Designing a minibinder against a Chloroflexota nucleotidyltransferase domain-containing protein

Target sequence: MISPEKMAEYRRTAQKRQATAVAKLDERFALGQTIARELADLLRADFGAEQVFLFGSLTDRDLFHTRSDIDLAAWGIAEGRYLAAVAAVTGHQTAFSVDLVRLVETEGIAL

Starting binder: QNFRILPPGSPRFSPEALRAINQANTIDNAIATREQVESVEELEAIIAAAKKQKSFPPEAIRLLREYLAEFKARQ

Structure prediction before any mutation:
Amino acid sequence: MISPEKMAEYRRTAQKRQATAVAKLDERFALGQTIARELADLLRADFGAEQVFLFGSLTDRDLFHTRSDIDLAAWGIAEGRYLAAVAAVTGHQTAFSVDLVRLVETEGIAL
Amino acid sequence: QNFRILPPGSPRFSPEALRAINQANTIDNAIATREQVESVEELEAIIAAAKKQKSFPPEAIRLLREYLAEFKARQ
């Protein structure tokens, strides 16, 4: 029979492990947002993007998990430059997979 | 700043809607890319990156591979 003191010890150990996992996930979430801003700057500087939007699970810590992508949508990128932009954002780092949506109508995404 | 975070659950900006827009335009984007590509290496990088996209249509990958074969035959 496991004593109440032993059960409390097991709970403390499990709570510490969970807290470590949460802290690592918080760090990855912040890193993802930092990288997303860097990619937005690249898209504006090199590909004519005028407005860049972050969407998907990186928008909300409660939706975020260890396998979350960086999901970006942008308007202003020329049709013939979109795939080069995809190559540029996916080639800049390896910590995250990147998904890039090219928008054609920015009035539908007024914030 | 020209960088915005879309709120989760927004009906205009749902991930599904945004990816549907992208998917609907991707064949035309691939056709237009052919006019801009300057090397085999560039097209190889484009194909590799496109294959990593979450919602990239297989038809567009197939088209880009045909362009790659075309480009290699002219070298």

Nothing here is measured in a laboratory: every structure is computed, and every outcome is a prediction drawn from it.

What happens when the starting binder takes D28L, in its first helix, and S55L, in a loop?

Result: Predicted affinity is far lower, and the candidate cannot be placed reliably on the target. Originally, binder D28 lies near the like-charged target E79, and binder S55 only grazes target D99. Removing a repulsion sounds useful, but without a credible complex the loss cannot be traced to either leucine.

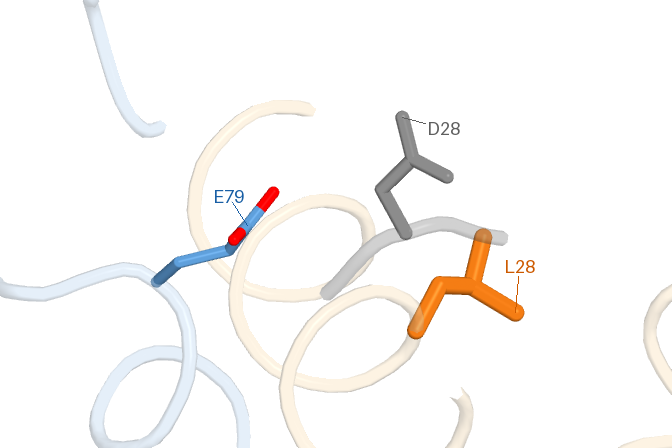
D28L beside target E79, overlaid on the earlier pose, with the old side chain gray, the new one orange and target residues blue. The close-ups each come from a single predicted structure, whose polar contacts are dashed; some don't hold up in repeat predictions, and the text doesn't count them.

How do the binder loop replacements F13Y and F56I fare?

Result: The pair is predicted to be harmless and is not kept. Binder Y13 rests against target I109 and L111, where phenylalanine only brushed A110 and L111. Binder position 56 trades target L83 for Y82, and binder K54 loses a backbone hydrogen bond to target D99. Gains and losses may cancel.

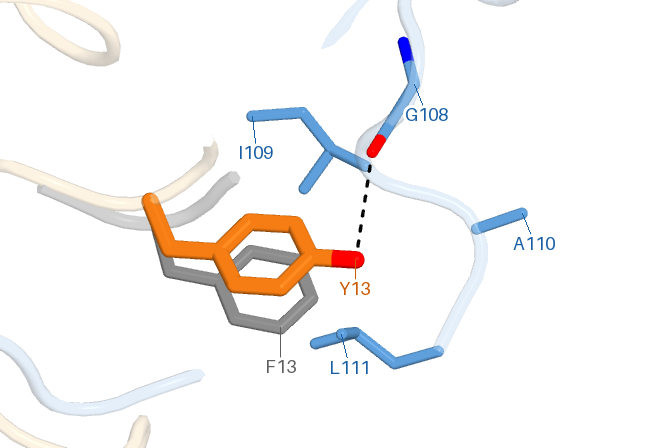
F13Y with target G108, I109, A110 and L111.

What do R19Y and I21R do in the binder's first helix?

Result: The modelled interaction gets stronger, and this candidate becomes the running best. Binder Y19 gives up arginine's salt bridge to target D99, but lies against F55, D99 and V101 and hydrogen-bonds to D71. Tyrosine plausibly suits this mixed patch, offering a ring for the nonpolar groups and a hydroxyl for the acid. Binder I21 hardly reached target R102, whereas R21 forms a salt bridge with E107. Either replacement could supply the gain.

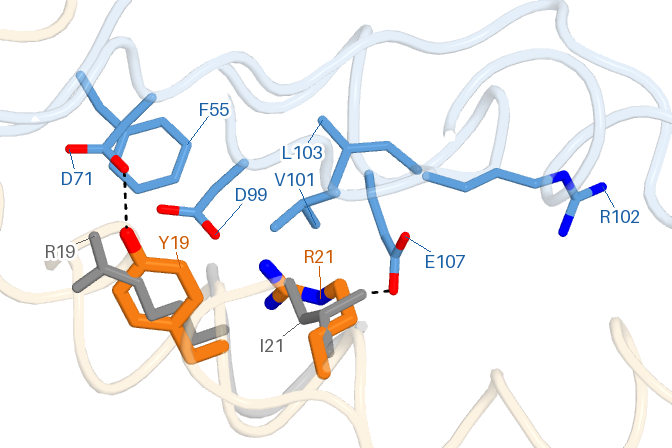
R19Y and I21R with target F55, D71, D99, V101 and E107.

Does it matter if the binder takes N2E in its opening loop and A49N in its second helix?

Result: Predicted affinity is lower. Binder N2 touches target R37 and hydrogen-bonds to D41 and R44, while E2 keeps only a faint contact with R44, perhaps because D41 repels it. Binder N49 retains target A87 and T90 but loses V86.

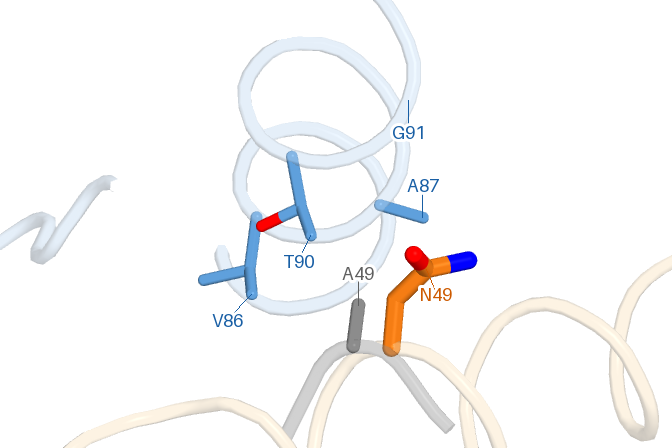
A49N with target V86, A87 and T90.

What follows from F3Y and P8Y in the binder's opening loop, together with A49H?

Result: The modelled interaction is about unchanged, so the running best stands. Binder Y3 preserves the ring's contacts with target A36, R37, A40, V52 and L54 and adds a hydrogen bond to Q33. Binder Y8 keeps target L63 and reaches G56. Binder H49 loses target V86 just as N49 did, hinting that N2E was the costlier part of the previous candidate.

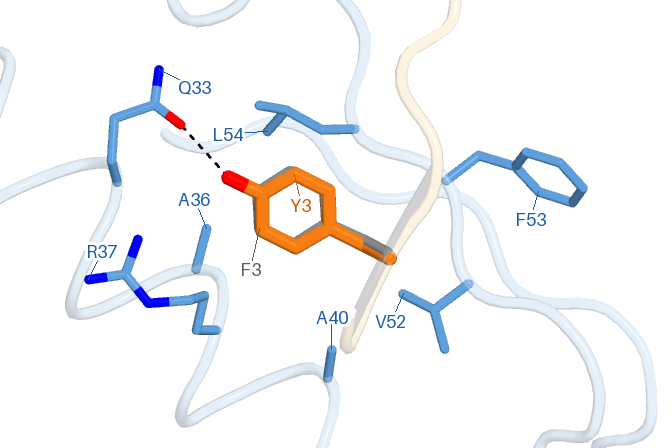
F3Y with target Q33, A36, R37, A40, V52 and L54.

How does the binder respond to L6R, F13Y and D28A?

Result: Together they are predicted to be harmful. Binder L6 nestles against target F53, F55 and L111 and pairs its backbone with L54; R6 merely skims F53 and L54. Binder Y13 shifts from target A110 and L111 to I109, and binder A28 scarcely meets target E79. A charge on the aromatic patch is the likeliest problem, since F13Y has already appeared in a neutral candidate.

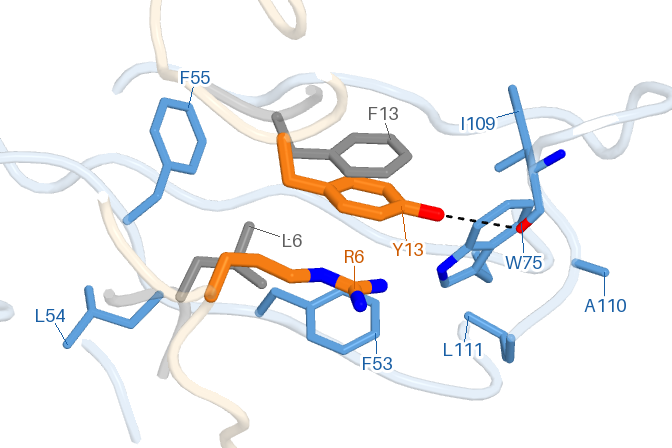
L6R and F13Y with target F53, L54, F55, I109 and L111.

What about F3E, combined with N22H and N29K in the binder's first helix?

Result: Predicted affinity is much lower, with no dependable bound arrangement. In the running best, binder F3 occupies a largely nonpolar site, binder N22 hydrogen-bonds to target Y82 and touches V101, and binder N29 lies against target E79 and Y82. Burying glutamate in place of a ring would be costly, but any of these replacements could be responsible.

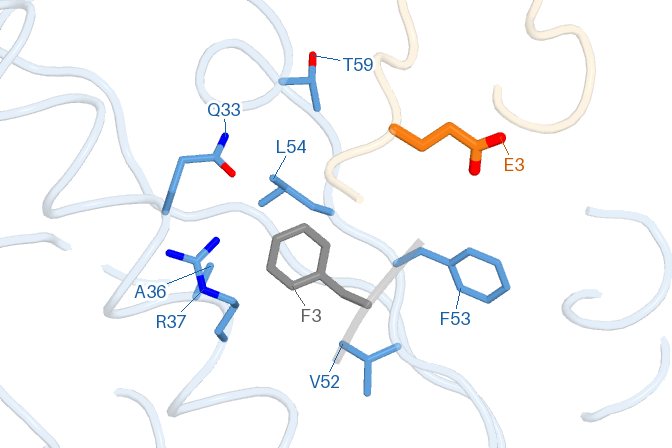
F3E overlaid on the earlier pose, with target A36, R37, V52 and L54.

What is the effect of N22T, A30S and L64H, all in binder helices?

Result: The modelled interaction gets far weaker. Binder T22 loses asparagine's hydrogen bond to target Y82 and its close fit against V101, possibly because threonine is too short. Binder S30 still grazes target L83 and binder H64 still presses on it, but both bring polar groups to a leucine. Binder N2 also loses target R37 and D41, so the blame may be shared.

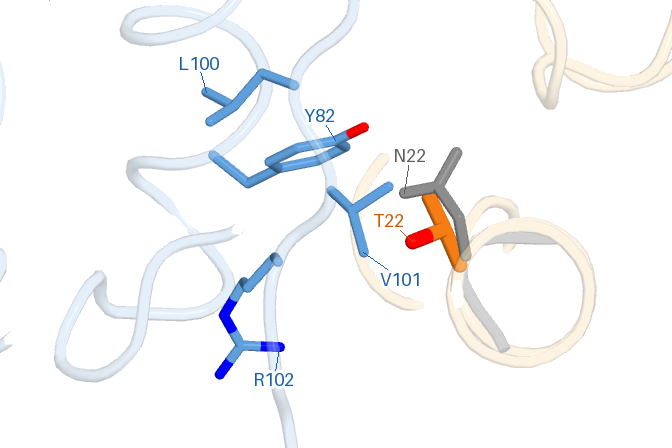
N22T with target Y82, V101 and R102.

Where do F13Y, D28E and the second-helix replacement I46Q leave the binder?

Result: Predicted affinity stays about level, and none is retained. Binder Y13 keeps target L111 but not A110, and binder E28 remains near the like-charged target E79. Binder Q46 covers target L83 and A84 as isoleucine does, suggesting that this position tolerates a polar tip.

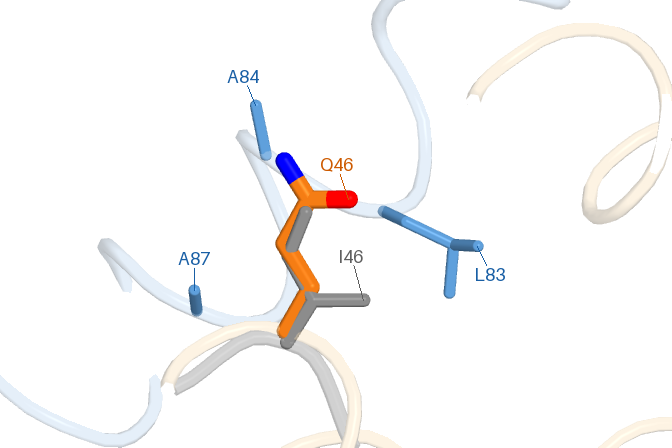
I46Q with target L83, A84 and A87.

What comes of L6H, F13K and A30M in the binder?

Result: This combination is predicted to be very harmful. Binder H6 keeps the backbone pairing and target F55 and L111, but loses F53. Binder K13 moves from target A110 and L111 to I109, while binder M30 makes fuller contact with target L83. Binder N2 again loses target R37 and D41. Polar side chains at positions 6 and 13 probably suit their nonpolar surroundings poorly.

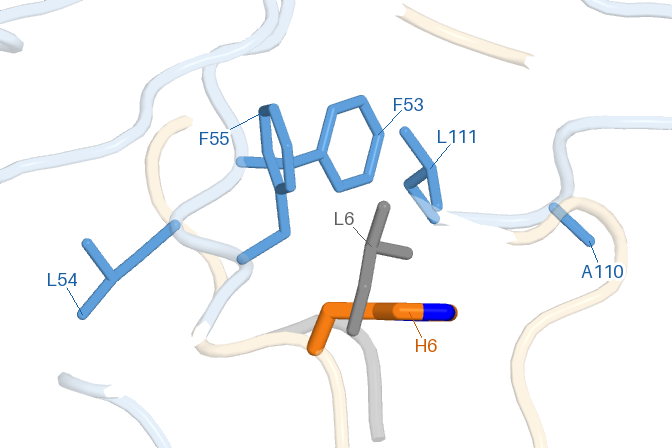
L6H with target F53, L54, F55 and L111.

How do I5V and L6I in the binder's opening loop perform alongside A45R in its second helix?

Result: Predicted affinity is higher, making this the running best. Binder V5 keeps target T59, and binder I6 keeps target F53, F55 and the backbone pairing while exchanging L111 for I109. Binder R45, like alanine, only brushes target A87. Elsewhere, binder R4, P7 and F13 gain target A110, L111 and G108 respectively, though some contacts lapse, including binder R21 against target E107. Valine and isoleucine favor an extended backbone and may seat the loop better, but no replacement is tested alone.

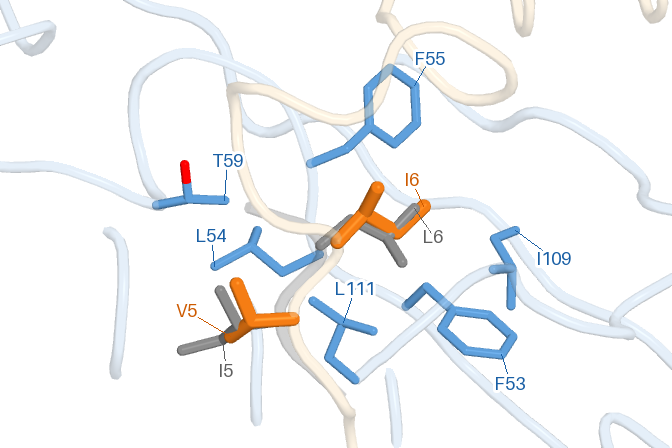
L6I and I5V with target F53, L54, F55, T59 and I109.

What if the binder now takes I6Y, plus Q36S in its first helix?

Result: The modelled interaction gets much weaker. Binder Y6 retains target F53, F55 and the backbone pairing but loses I109. Binder S36 hydrogen-bonds to the backbone of target G80, where glutamine made close contact. Binder N2, R4 and P7 lose target D41, A110 and L111 respectively, so the larger ring may disturb the loop.

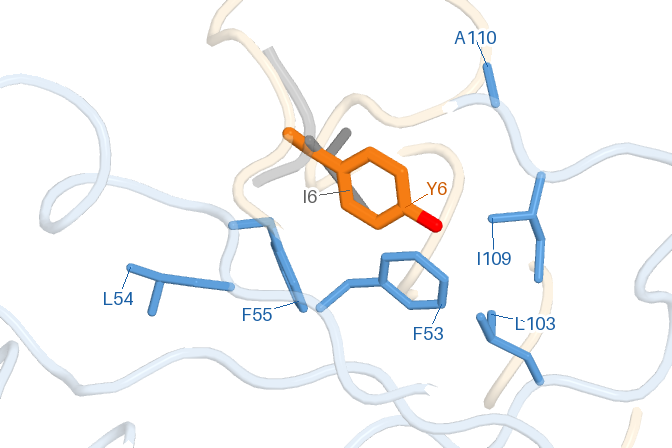
I6Y with target F53, L54, F55 and I109.

How do the binder's first-helix replacements D28K and A32N turn out?

Result: They are predicted to be harmful. Binder K28 turns the like-charge pairing with target E79 into a salt bridge, and binder N32 adds a hydrogen bond to the E79 that alanine simply touched. These local contacts do not explain the loss, although the distant binder R4, I6 and P7 do lose target A110, I109 and L111 respectively.

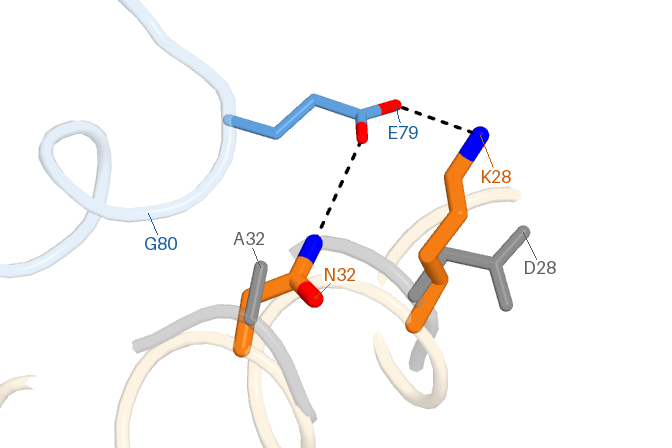
A32N and D28K with target E79 and G80.

What happens with P8L, N29H and the second-helix replacement E42L in the binder?

Result: Predicted affinity is far lower, and no trustworthy complex emerges. Beforehand, binder P8 rests on target L63, binder N29 touches target Y82 and hydrogen-bonds to R102, and binder E42 hardly reaches target A84. Position 8 accepted tyrosine, whereas both candidates altering N29 lack a reliable pose, which casts suspicion on N29H without proving it.

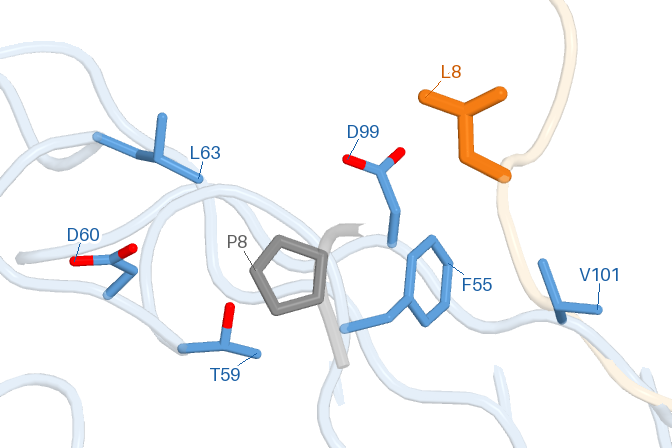
P8L overlaid on the earlier pose, with target T59, D60 and L63.

How does I6Y fare when paired with N2H in the binder?

Result: The modelled interaction gets weaker. Binder H2 preserves the hydrogen bonds to target D41 and R44 and adds contact with R37. Binder Y6 swaps target I109 for L111, and binder R4 and P7 again lose target A110 and L111. That repeated pattern points toward the tyrosine, even though binder R21 recovers its salt bridge to target E107.

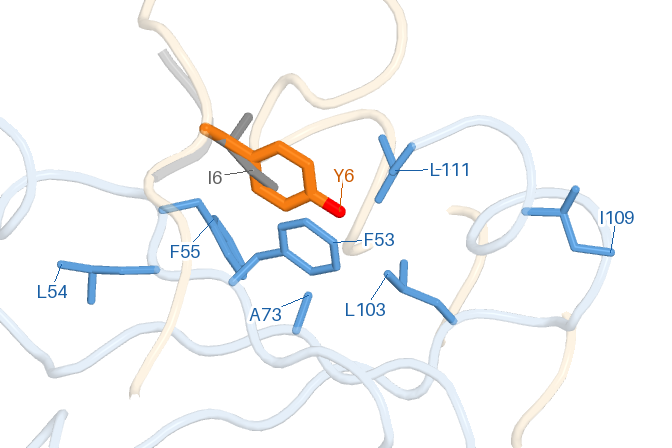
I6Y with target F53, F55, I109 and L111.

What do S10V in the opening loop, D28P in the first helix and Y67K in the third do to the binder?

Result: Predicted affinity is lower. Binder positions 10 and 67 have no lasting target contact before or after, and binder P28 removes the charge near target E79 while scarcely touching it. The contacts offer no clear explanation, though proline may strain the helix.

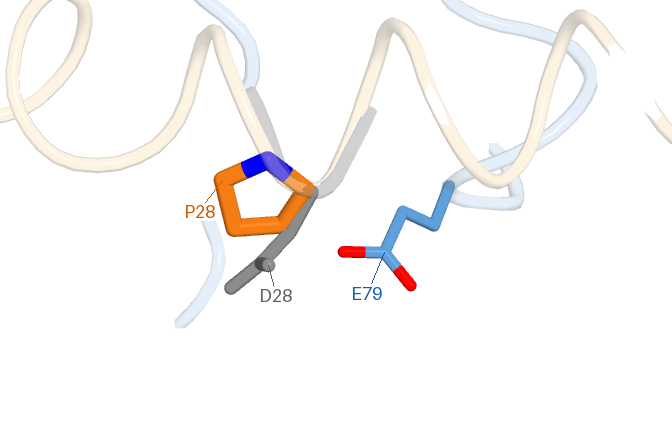
D28P beside target E79.

The best design overall carries I5V, L6I, R19Y, I21R and A45R, which arrive in two groups, each predicted to be helpful. Its modelled interface is confident, and its predicted affinity is higher than the starting binder's.

Final binder: QNFRVIPPGSPRFSPEALYARNQANTIDNAIATREQVESVEELERIIAAAKKQKSFPPEAIRLLREYLAEFKARQ

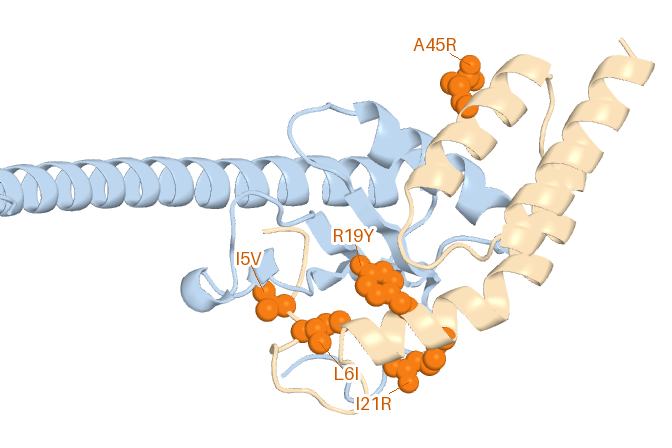
The final complex, with the target pale blue, the binder pale orange and side chains that differ from the start as orange spheres.

The predictions favor a binder whose opening loop pairs its backbone with target V52 and L54 through positions 4 and 6. They favor a neutral hydrogen-bonding residue at binder position 2, an aromatic ring at 3, and isoleucine or leucine at 6 against target F53 and F55. In the binder's first helix, they favor tyrosine at 19 near target F55 and D71, and asparagines at 22 and 29 beside target Y82 and R102. Binder T33, F56 and L64 cover target L83, while binder Q53 and K54 supply hydrogen bonds and salt bridges around target D99.

Because replacements always come in groups, the cautions are inferences. The predictions disfavor acids at binder positions 2 and 3, charged or aromatic residues at 6, and changes to N22 or N29. They also give no support to removing the acid at binder position 28: despite nearby target E79, every candidate that does so has lower predicted affinity.